# Antibody Fv variants against a Xenorhabdus antirestriction protein

The site on this Xenorhabdus antirestriction protein posed a mixed chemical problem. Its helices presented leucines and phenylalanines next to an asparagine, threonines and an arginine, so a binder had to cover an oily surface while leaving the nearby polar groups with partners. Every structure and binding outcome described here was predicted by computation, and none was measured.

Target sequence: MPNNELIMLDSLALSVVFPDKTPLERLFLGFLLANTASTLCSDYQPEQWTSRQVSELLTYMVPTRAETYSVYLPVTQLTVTLSADAFGLAVTAIVSARIAVPDTQNEEQLS

Starting Fv: VH: QVQLVQSGAEVKKPGASVKVSCKASGYTFLDYNMHWVRQAPGQGLEWMGYINPFNGRTSYHQNFKDRVTMTRDTSISTAYMELSRLRSDDTAVYYCARGLFPNLPNSALAIWGQGTTVTVSS VL: DIVMSQSPSSLSASVGDRVTITCKSSQSVLHPQLGKSFLAWYQQKPGKSPKLLIYWADKLQSGVPDRFSGSGSGTDFTLTISSLQPEDFATYYCQQSLSPPTFGQGTKLEIK

The two are predicted to dock like this:
Amino acid sequence: MPNNELIMLDSLALSVVFPDKTPLERLFLGFLLANTASTLCSDYQPEQWTSRQVSELLTYMVPTRAETYSVYLPVTQLTVTLSADAFGLAVTAIVSARIAVPDTQNEEQLS
Amino acid sequence: QVQLVQSGAEVKKPGASVKVSCKASGYTFLDYNMHWVRQAPGQGLEWMGYINPFNGRTSYHQNFKDRVTMTRDTSISTAYMELSRLRSDDTAVYYCARGLFPNLPNSALAIWGQGTTVTVSS
Amino acid sequence: DIVMSQSPSSLSASVGDRVTITCKSSQSVLHPQLGKSFLAWYQQKPGKSPKLLIYWADKLQSGVPDRFSGSGSGTDFTLTISSLQPEDFATYYCQQSLSPPTFGQGTKLEIK
């Protein structure tokens, strides 16, 4: 399988989590999300993700393949077990934080 | 300012090993894959592999898989490339280069180190 | 491995000229879901490291003058310098990153 990080994320779920993005931007964010998941979870395989909304201000992607995931935490250098919900929140938060920082290589930022 | 600073030039004999360092600054080291690319005198660019500094996972080009080891030390934001069983045709400038996008092995190489000349001669 | 073929291998041009360099891949470098060709262009001056000019075939890297542009999709790509400047003397490389990265052989641009 090419490591082009094939996107298996539901386009409807991506639109719920990233409502202010164009369809192309959402596809790229799905690509980043899958790669982030693969980096955090060494045995990660491409899978379907859904959205979850906890509040008006908190919506994130949640993986659907397993109840728990083994996640590497670089600060502690430990691998921990997270629920699908916690793993999905962590992945979504990382991706969201990265897109909130201006692209140092491209100053076409939305703000 | 984003910067990659590599270790100094090396002169080696055939059969030896060389370990080149690449110290990163000005960005979050863990977030971007670090690639290694070499260039023999008067020749083009040859990709050798990358390391994901977050988890230490590597991907090597098959031409180097038997002889290359890429590592990193996250405490000093430094990547390393070690090439063993050197031969004269390993004489080249060795570059580290950071990927353009976080966490993405399929990206262009946005930031390059200054290069490390490795000369292998008897 | 995807083979990247550049042409010409060298060319001479004058300041102010429009210059084109081509790059052809042995397989498509189009990402089927993103719809982007994973093709980059680099400039390298003697004794210096490469500098990224263009990514995704046609996106200009930050800090690169707008006289540089890229075009093409799939397998056939072109780098254009609209008005050549003295500082544009260099060797230019294309590179695909859809699979394990491979570079073209380079195109040396010389001033007449």
């Amino acid at each position: 399988m090419p490591n082009n990080e094939l996107i298996m994320l539901d386009s409807l779920a991506l639109s719920v989590v990233f409502p202010d993005k164009t369809p192309l931007e959402r596809l790229f964010l799905g690509f980043l999300l899958a790669n982030t998941a693969s980096t955090l979870c060494s045995d990660y395989q491409p899978e379907q993700w859904t959205s979850r909304q906890v509040s008006e201000l908190l919506t994130y992607m949640v993986p659907t393949r397993a109840e728990t995931y083994s996640v590497y935490l670089p600060v502690t250098q430990l691998t921990v077990t997270l629920s699908a919900d916690a793993f999905g929140l962590a992945v979504t938060a990382i991706v969201s934080a990265r897109i909130a920082v201006p692209d140092t290589q491209n100053e076409e930022q939305l703000s | 300012q984003v910067q990659l600073v590599q270790s100094g030039a090396e002169v080696k004999k055939p059969g030896a090993s060389v370990k080149v360092s690449c110290k990163a600054s000005g960005y979050t080291f863990l977030d971007y894959n670090m690639h290694w690319v070499r260039q023999a005198p008067g020749q083009g660019l040859e990709w050798m592999g990358y390391i994901n500094p977050f988890n230490g996972r590597t991907s090597y080009h098959q031409n180097f898989k038997d002889r290359v080891t890429m590592t990193r030390d996250t405490s000093i934001s430094t990547a390393y490339m070690e090439l063993s069983r050197l031969r004269s045709d390993d004489t080249a400038v060795y570059y580290c280069a950071r990927g353009l996008f976080p966490n993405l092995p399929n990206s262009a190489l946005a930031i390059w180190g200054q290069g490390t000349t490795v000369t292998v001669s008897s | 491995d995807i083979v990247m073929s550049q042409s010409p291998s060298s060319l001479s041009a004058s300041v102010g000229d429009r210059v084109t360099i081509t790059c052809k891949s042995s397989q498509s470098v189009l990402h089927p879901q993103l719809g982007k060709s994973f093709l980059a262009w680099y400039q390298q001056k003697p004794g210096k490291s490469p500098k990224l000019l263009i990514y995704w075939a046609d996106k200009l890297q930050s800090g690169v003058p707008d006289r540089f542009s890229g075009s093409g999709s799939g397998t056939d790509f072109t780098l254009t310098i609209s008005s050549l400047q003295p500082e544009d003397f260099a060797t230019y490389y294309c590179q695909q990153s859809l699979s394990p990265p491979t570079f073209g052989q380079g195109t040396k641009l010389e001033i007449k």

HC and LC denote the binder's heavy and light chains, each numbered sequentially. In the starting model, HC F54 lay against target T39, L40, Y72 and P74, and HC D31 formed a salt bridge with target R98. HC F101, HC L104, LC L34 and LC W56 gathered around target F28. This Fv was the first working design, the best so far, on which the next candidate was built and against which it was judged.

## LC Q33F and LC K36L

In CDR-L1, LC Q33 rested on target I7, and LC K36 grazed target L24. Making both hydrophobic was predicted to destabilize the complex severely, and the pair was dropped. No reliable binding pose emerged. The loop may have needed a polar side chain facing water, but the two effects could not be separated.

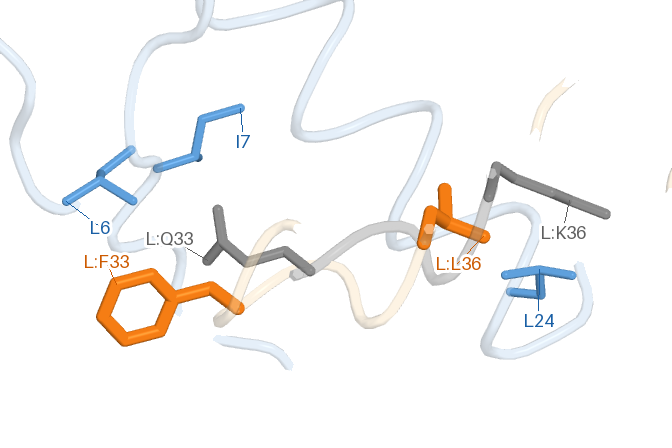
LC Q33F and LC K36L near target L6, I7 and L24, with old side chains gray, new ones orange and target residues blue. Only one of the repeated predictions is pictured each time, with dashes for its possible hydrogen bonds; some don't hold up in repeat predictions, and the text doesn't count them.

## HC P102F

HC P102, in CDR-H3, lay against target R98. With phenylalanine there, predicted affinity was higher, and this became the working design. The ring kept the R98 contact and also reached target L32. Elsewhere, HC Y32 gained a hydrogen bond to target N106, and HC L104 met target N35. The larger side chain probably covered helical surface beyond proline's reach.

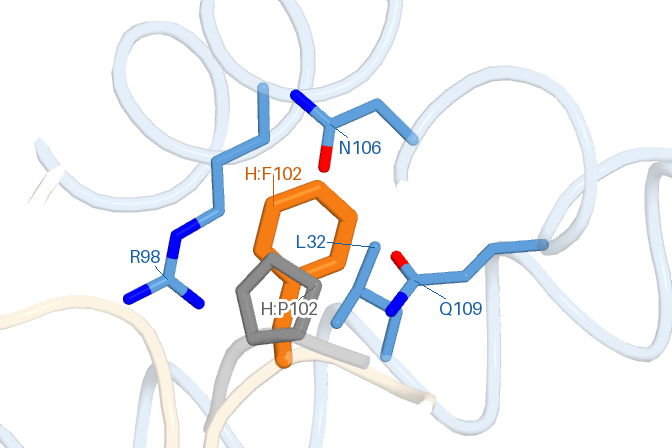
HC P102F beside target L32, R98, N106 and Q109.

## LC H31I and LC K36V

In the working design, LC H31 touched target F31 and LC K36 touched target L24. The modelled interface deteriorated sharply with these replacements, and neither was kept. The Fv could not be placed with confidence. Both new residues branch close to the backbone, which might have distorted CDR-L1.

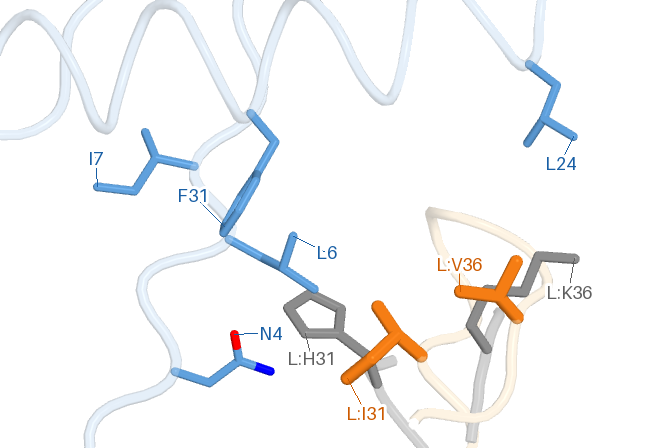
LC H31I and LC K36V with target N4, L6, I7, L24 and F31.

## LC L34K

LC L34 sat against target L27 and F31. Lysine was predicted to be very harmful, so leucine stayed. There was no dependable pose to inspect, but the likely cost was burying a charge among hydrophobic side chains that could not replace its surrounding water.

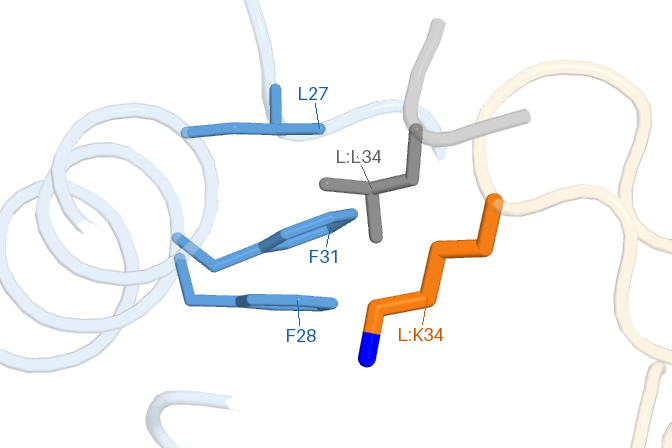
LC L34K beside target L27, F28 and F31.

## HC N106G and LC Q61L

HC N106 in CDR-H3 contacted target L6, while LC Q61 in CDR-L2 hydrogen-bonded to target Q105. Predicted affinity was essentially unchanged by the pair, and the working design stood.

In a shifted pose, the HC G106 backbone bonded to target N4, and LC L61 had no lasting partner. HC Y32 moved its hydrogen bond from target N106 to target Q105, among other exchanges. Gains and losses appeared to cancel.

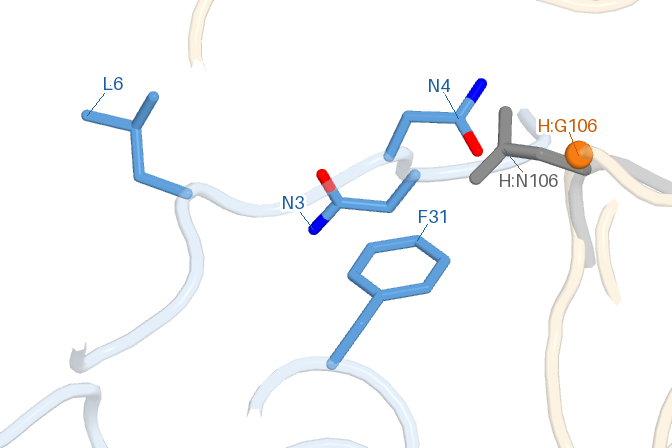
HC N106G near target N3, N4, L6 and F31.

## HC Y32Q and LC Q33G

HC Y32, in CDR-H1, hydrogen-bonded to target N106, and LC Q33 leaned on target I7. Together the replacements were predicted to stabilize the complex, and both were carried forward. HC Q32 preserved the hydrogen bond, while LC G33 only brushed target L27. These contacts did not explain the gain, and neither replacement could be credited alone.

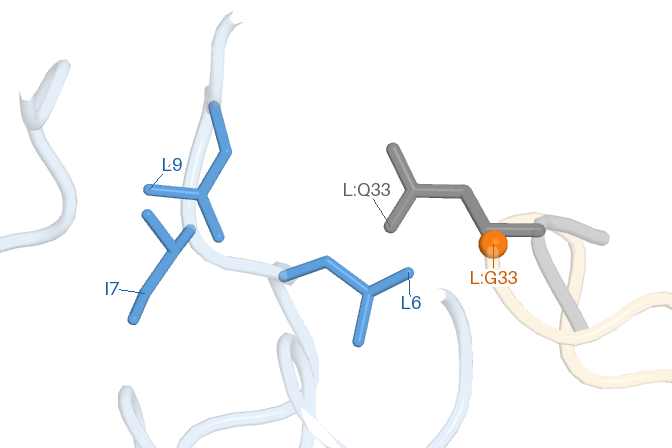
LC Q33G with target L6, I7 and L9.

## HC F101I and HC L104V

Within CDR-H3, HC F101 contacted target F28, and HC L104 spanned target F28, F31, L32 and N35. This candidate had far lower predicted affinity and was set aside. It gave no trustworthy pose. Two smaller, β-branched side chains plausibly left the hydrophobic patch underfilled, even though both were nonpolar.

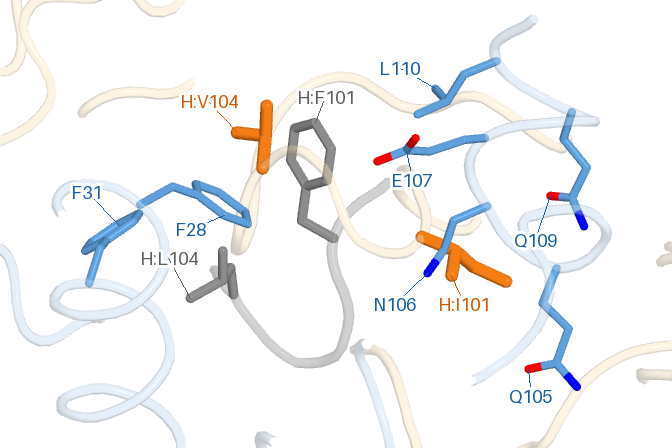
HC F101I and HC L104V laid onto the working design's pose, with target residues including F28, F31 and Q109.

## LC H31R and LC W56R

The rings of LC H31 and LC W56, the latter in CDR-L2, lay against target F31 and F28 respectively. Arginine at both positions was predicted to be strongly destabilizing, and the rings were retained. The model settled on no convincing arrangement. As with LC L34K, positive charge probably suited this nonpolar surface poorly, although lost ring packing could also have mattered.

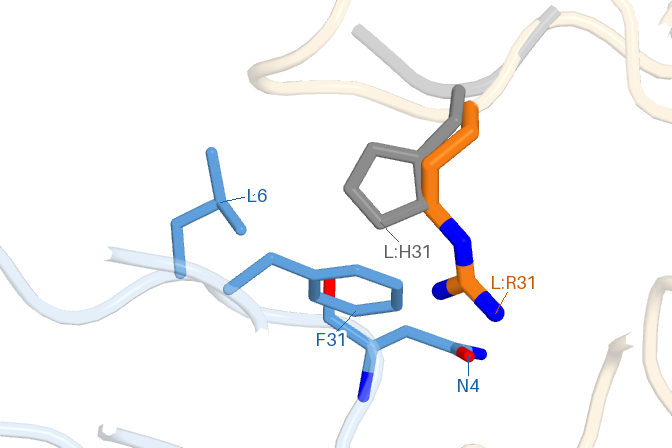
LC H31R overlaid on the working design's pose, near target N4, L6 and F31.

## LC H31N and LC L34P

LC H31 and LC L34 shared target F31, and the leucine also reached target L27 and F28. Predicted affinity fell steeply, leaving the working design in place. New contacts could not be assigned reliably. Proline may have bent CDR-L1 while giving up leucine's reach, and asparagine offered no ring to set against target F31.

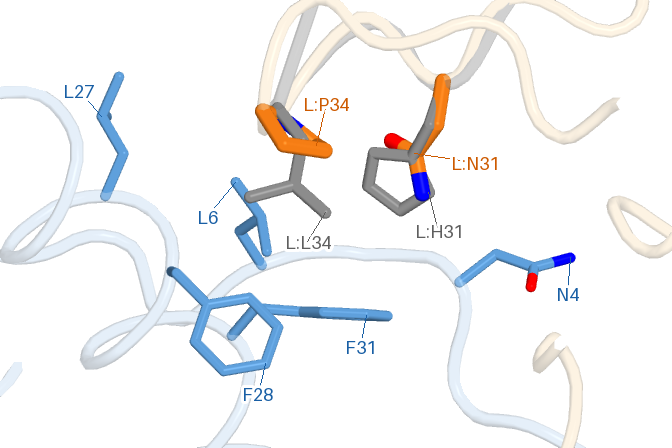
LC H31N and LC L34P laid onto the working design's pose, with target N4, L6, L27, F28 and F31.

## HC Q32Y and HC L104F

HC Q32 held the hydrogen bond to target N106, and HC L104 lay among target F28, F31, L32 and N35. The modelled interface improved with the two aromatic residues, and the candidate became the working design.

The pose shifted, leaving HC Y32 without a steady contact and HC F104 against target F28, F31 and L32. HC F102 traded target L32 for I94, while HC N103 lost a hydrogen bond to target R98 and gained one to the backbone of target N35. A ring meeting two target phenylalanines seemed the likelier source of the gain, though it was not tested alone.

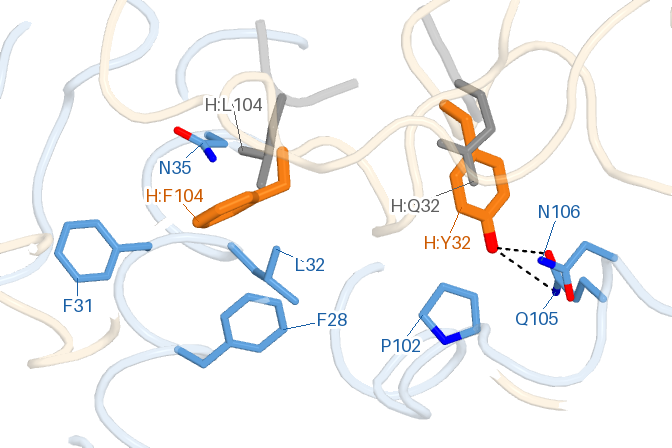
HC L104F and HC Q32Y with target F28, F31, L32, N35, P102, Q105 and N106.

## HC F102G and HC F104L

HC F102 now touched target I94 and R98, and HC F104 covered target F28, F31 and L32. Replacing both rings was predicted to be highly harmful, and the candidate was discarded. No credible pose remained. Leucine at HC 104 had served in earlier working designs, so suspicion fell more on glycine, which removed a side chain and may have loosened CDR-H3.

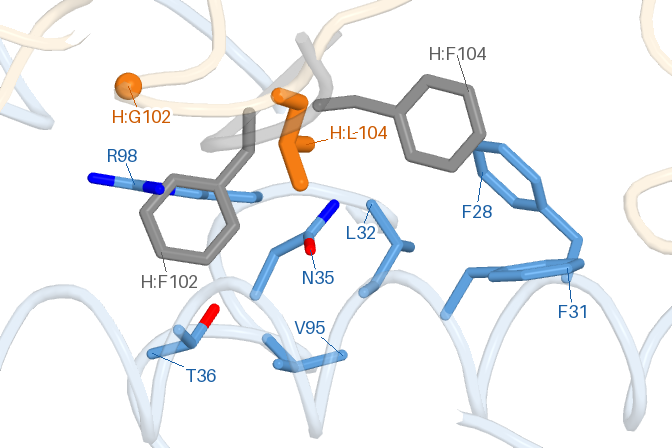
HC F102G and HC F104L among target F28, F31, L32, N35, T36, V95 and R98.

## HC A110G and LC G33L

HC A110 in CDR-H3 had no persistent target contact, and LC G33 only skimmed target L27 and F31. With these replacements the modelled interface deteriorated greatly, so neither was adopted.

LC L33 reached target F31 and HC G110 still lacked a partner, but the pose moved. HC L30 lost target P74, and HC F102 lost target I94. Either the leucine displaced the Fv or the glycine weakened support for CDR-H3, perhaps both, but the pairing left this uncertain.

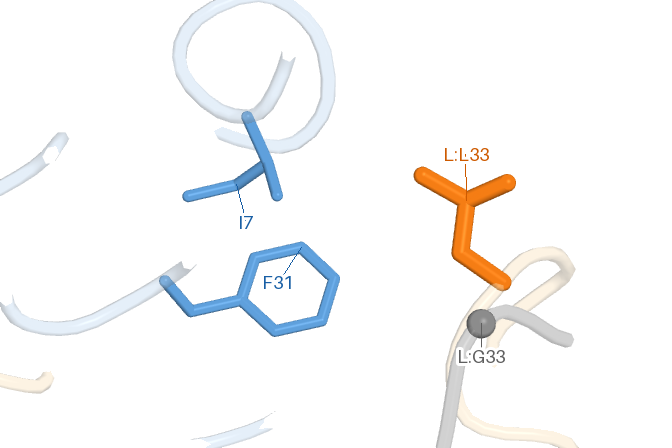
LC G33L beside target I7 and F31.

## HC F102Y and LC G33Q

HC F102 rested on target I94 and R98, while LC G33 made only glancing contact with target L27 and F31. The pair was predicted to be helpful and entered the working design.

In an adjusted pose, HC Y102 lay against target L32 and R98 and hydrogen-bonded to target T36, which HC N103 released. The restored LC Q33 contacted target I7 and F31. Tyrosine seemed suited to this border between nonpolar and polar surface, offering both a ring and a hydroxyl, but the glutamine may have shared in the gain.

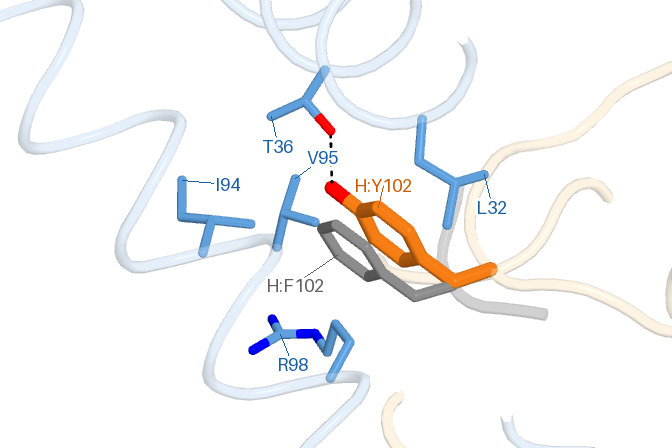
HC F102Y with target L32, T36, I94, V95 and R98.

## HC F101G and HC Y102F

HC F101 sat on target F28, and HC Y102 engaged target L32, T36 and R98. Predicted affinity was much lower after these replacements, and they were not kept.

HC G101 left target F28 and scarcely reached target N106 and Q109. HC F102 retained target L32 and R98 and added contacts with target N35 and N106, but lacked the bond to T36. The pose shifted, and despite some new contacts, HC L30 lost target P74 and HC N52 lost target T39. Since phenylalanine at HC 102 had been acceptable before, removing the HC 101 ring was probably the larger cost.

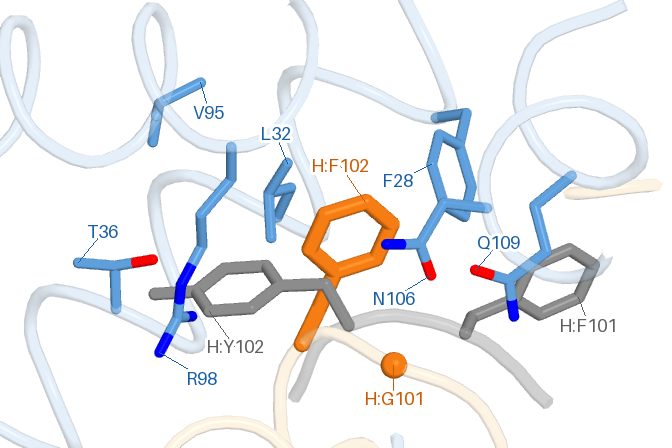
HC F101G and HC Y102F near target F28, L32, T36, V95, R98, N106 and Q109.

## HC L100G and LC H31Y

HC L100 in CDR-H3 made no consistent target contact, whereas LC H31 lay on target F31. This pair was predicted to destabilize the complex badly, and the working design was unchanged. Without a well-defined pose, the cause stayed open. Glycine may have made CDR-H3 too mobile, or tyrosine may have been too large for histidine's place.

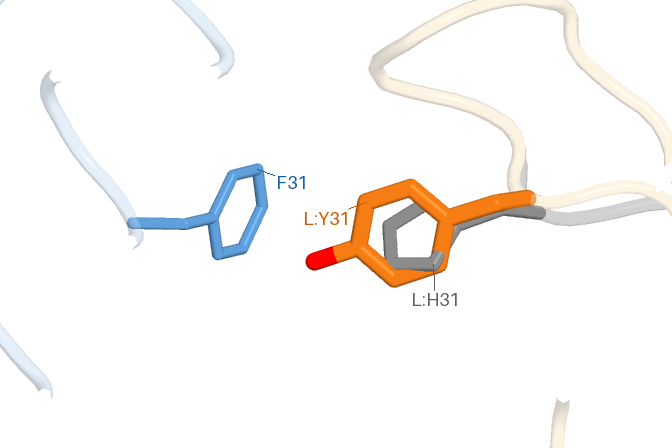
LC H31Y overlaid on the working design's pose, beside target F31.

## The final design and what the target favored

The best design overall was the candidate made with HC F102Y and LC G33Q. Its sequence: VH: QVQLVQSGAEVKKPGASVKVSCKASGYTFLDYNMHWVRQAPGQGLEWMGYINPFNGRTSYHQNFKDRVTMTRDTSISTAYMELSRLRSDDTAVYYCARGLFYNFPNSALAIWGQGTTVTVSS VL: DIVMSQSPSSLSASVGDRVTITCKSSQSVLHPQLGKSFLAWYQQKPGKSPKLLIYWADKLQSGVPDRFSGSGSGTDFTLTISSLQPEDFATYYCQQSLSPPTFGQGTKLEIK

Because HC 32 and LC 33 had returned to their starting residues, it differed from the start only by HC P102Y and HC L104F. Its interface was modelled with confidence, and its predicted affinity was far higher than that of the starting Fv.

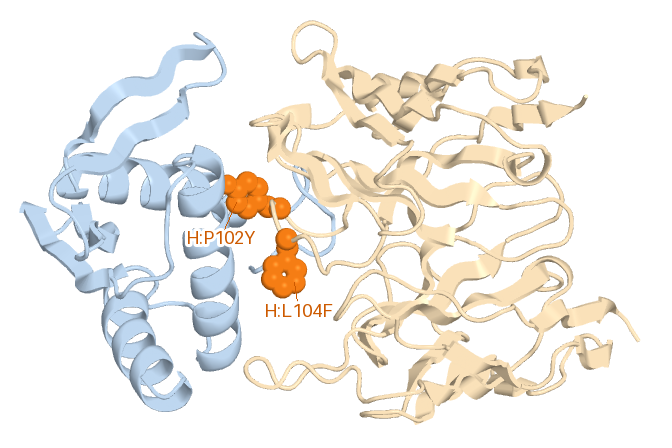
The final complex, with the target pale blue, the binder pale orange and the changed side chains, HC Y102 and HC F104, as orange spheres.

The predictions favored large, mostly aromatic side chains over target L27, F28, F31 and L32, supplied by HC F101 and F104 and by LC H31, L34 and W56. At HC 102 they favored a ring against target R98, with tyrosine in the best design also bonding to target T36. Around this core, the best model retained features that were never varied: the HC D31 salt bridge to target R98, hydrogen bonds from HC N52, N55 and N103 to target T39, and nonpolar packing by HC L30 and F54 around target P74.

The predictions disfavored positive charge against the hydrophobic patch, most directly at LC 34. Paired replacements also argued, less decisively, against smaller side chains at HC 101, valine at HC 104, glycine at HC 100, 102 or 110, and replacing LC H31 or K36. At LC 33, glutamine and glycine both appeared in favored designs, whereas bulky hydrophobic residues appeared only in disfavored ones.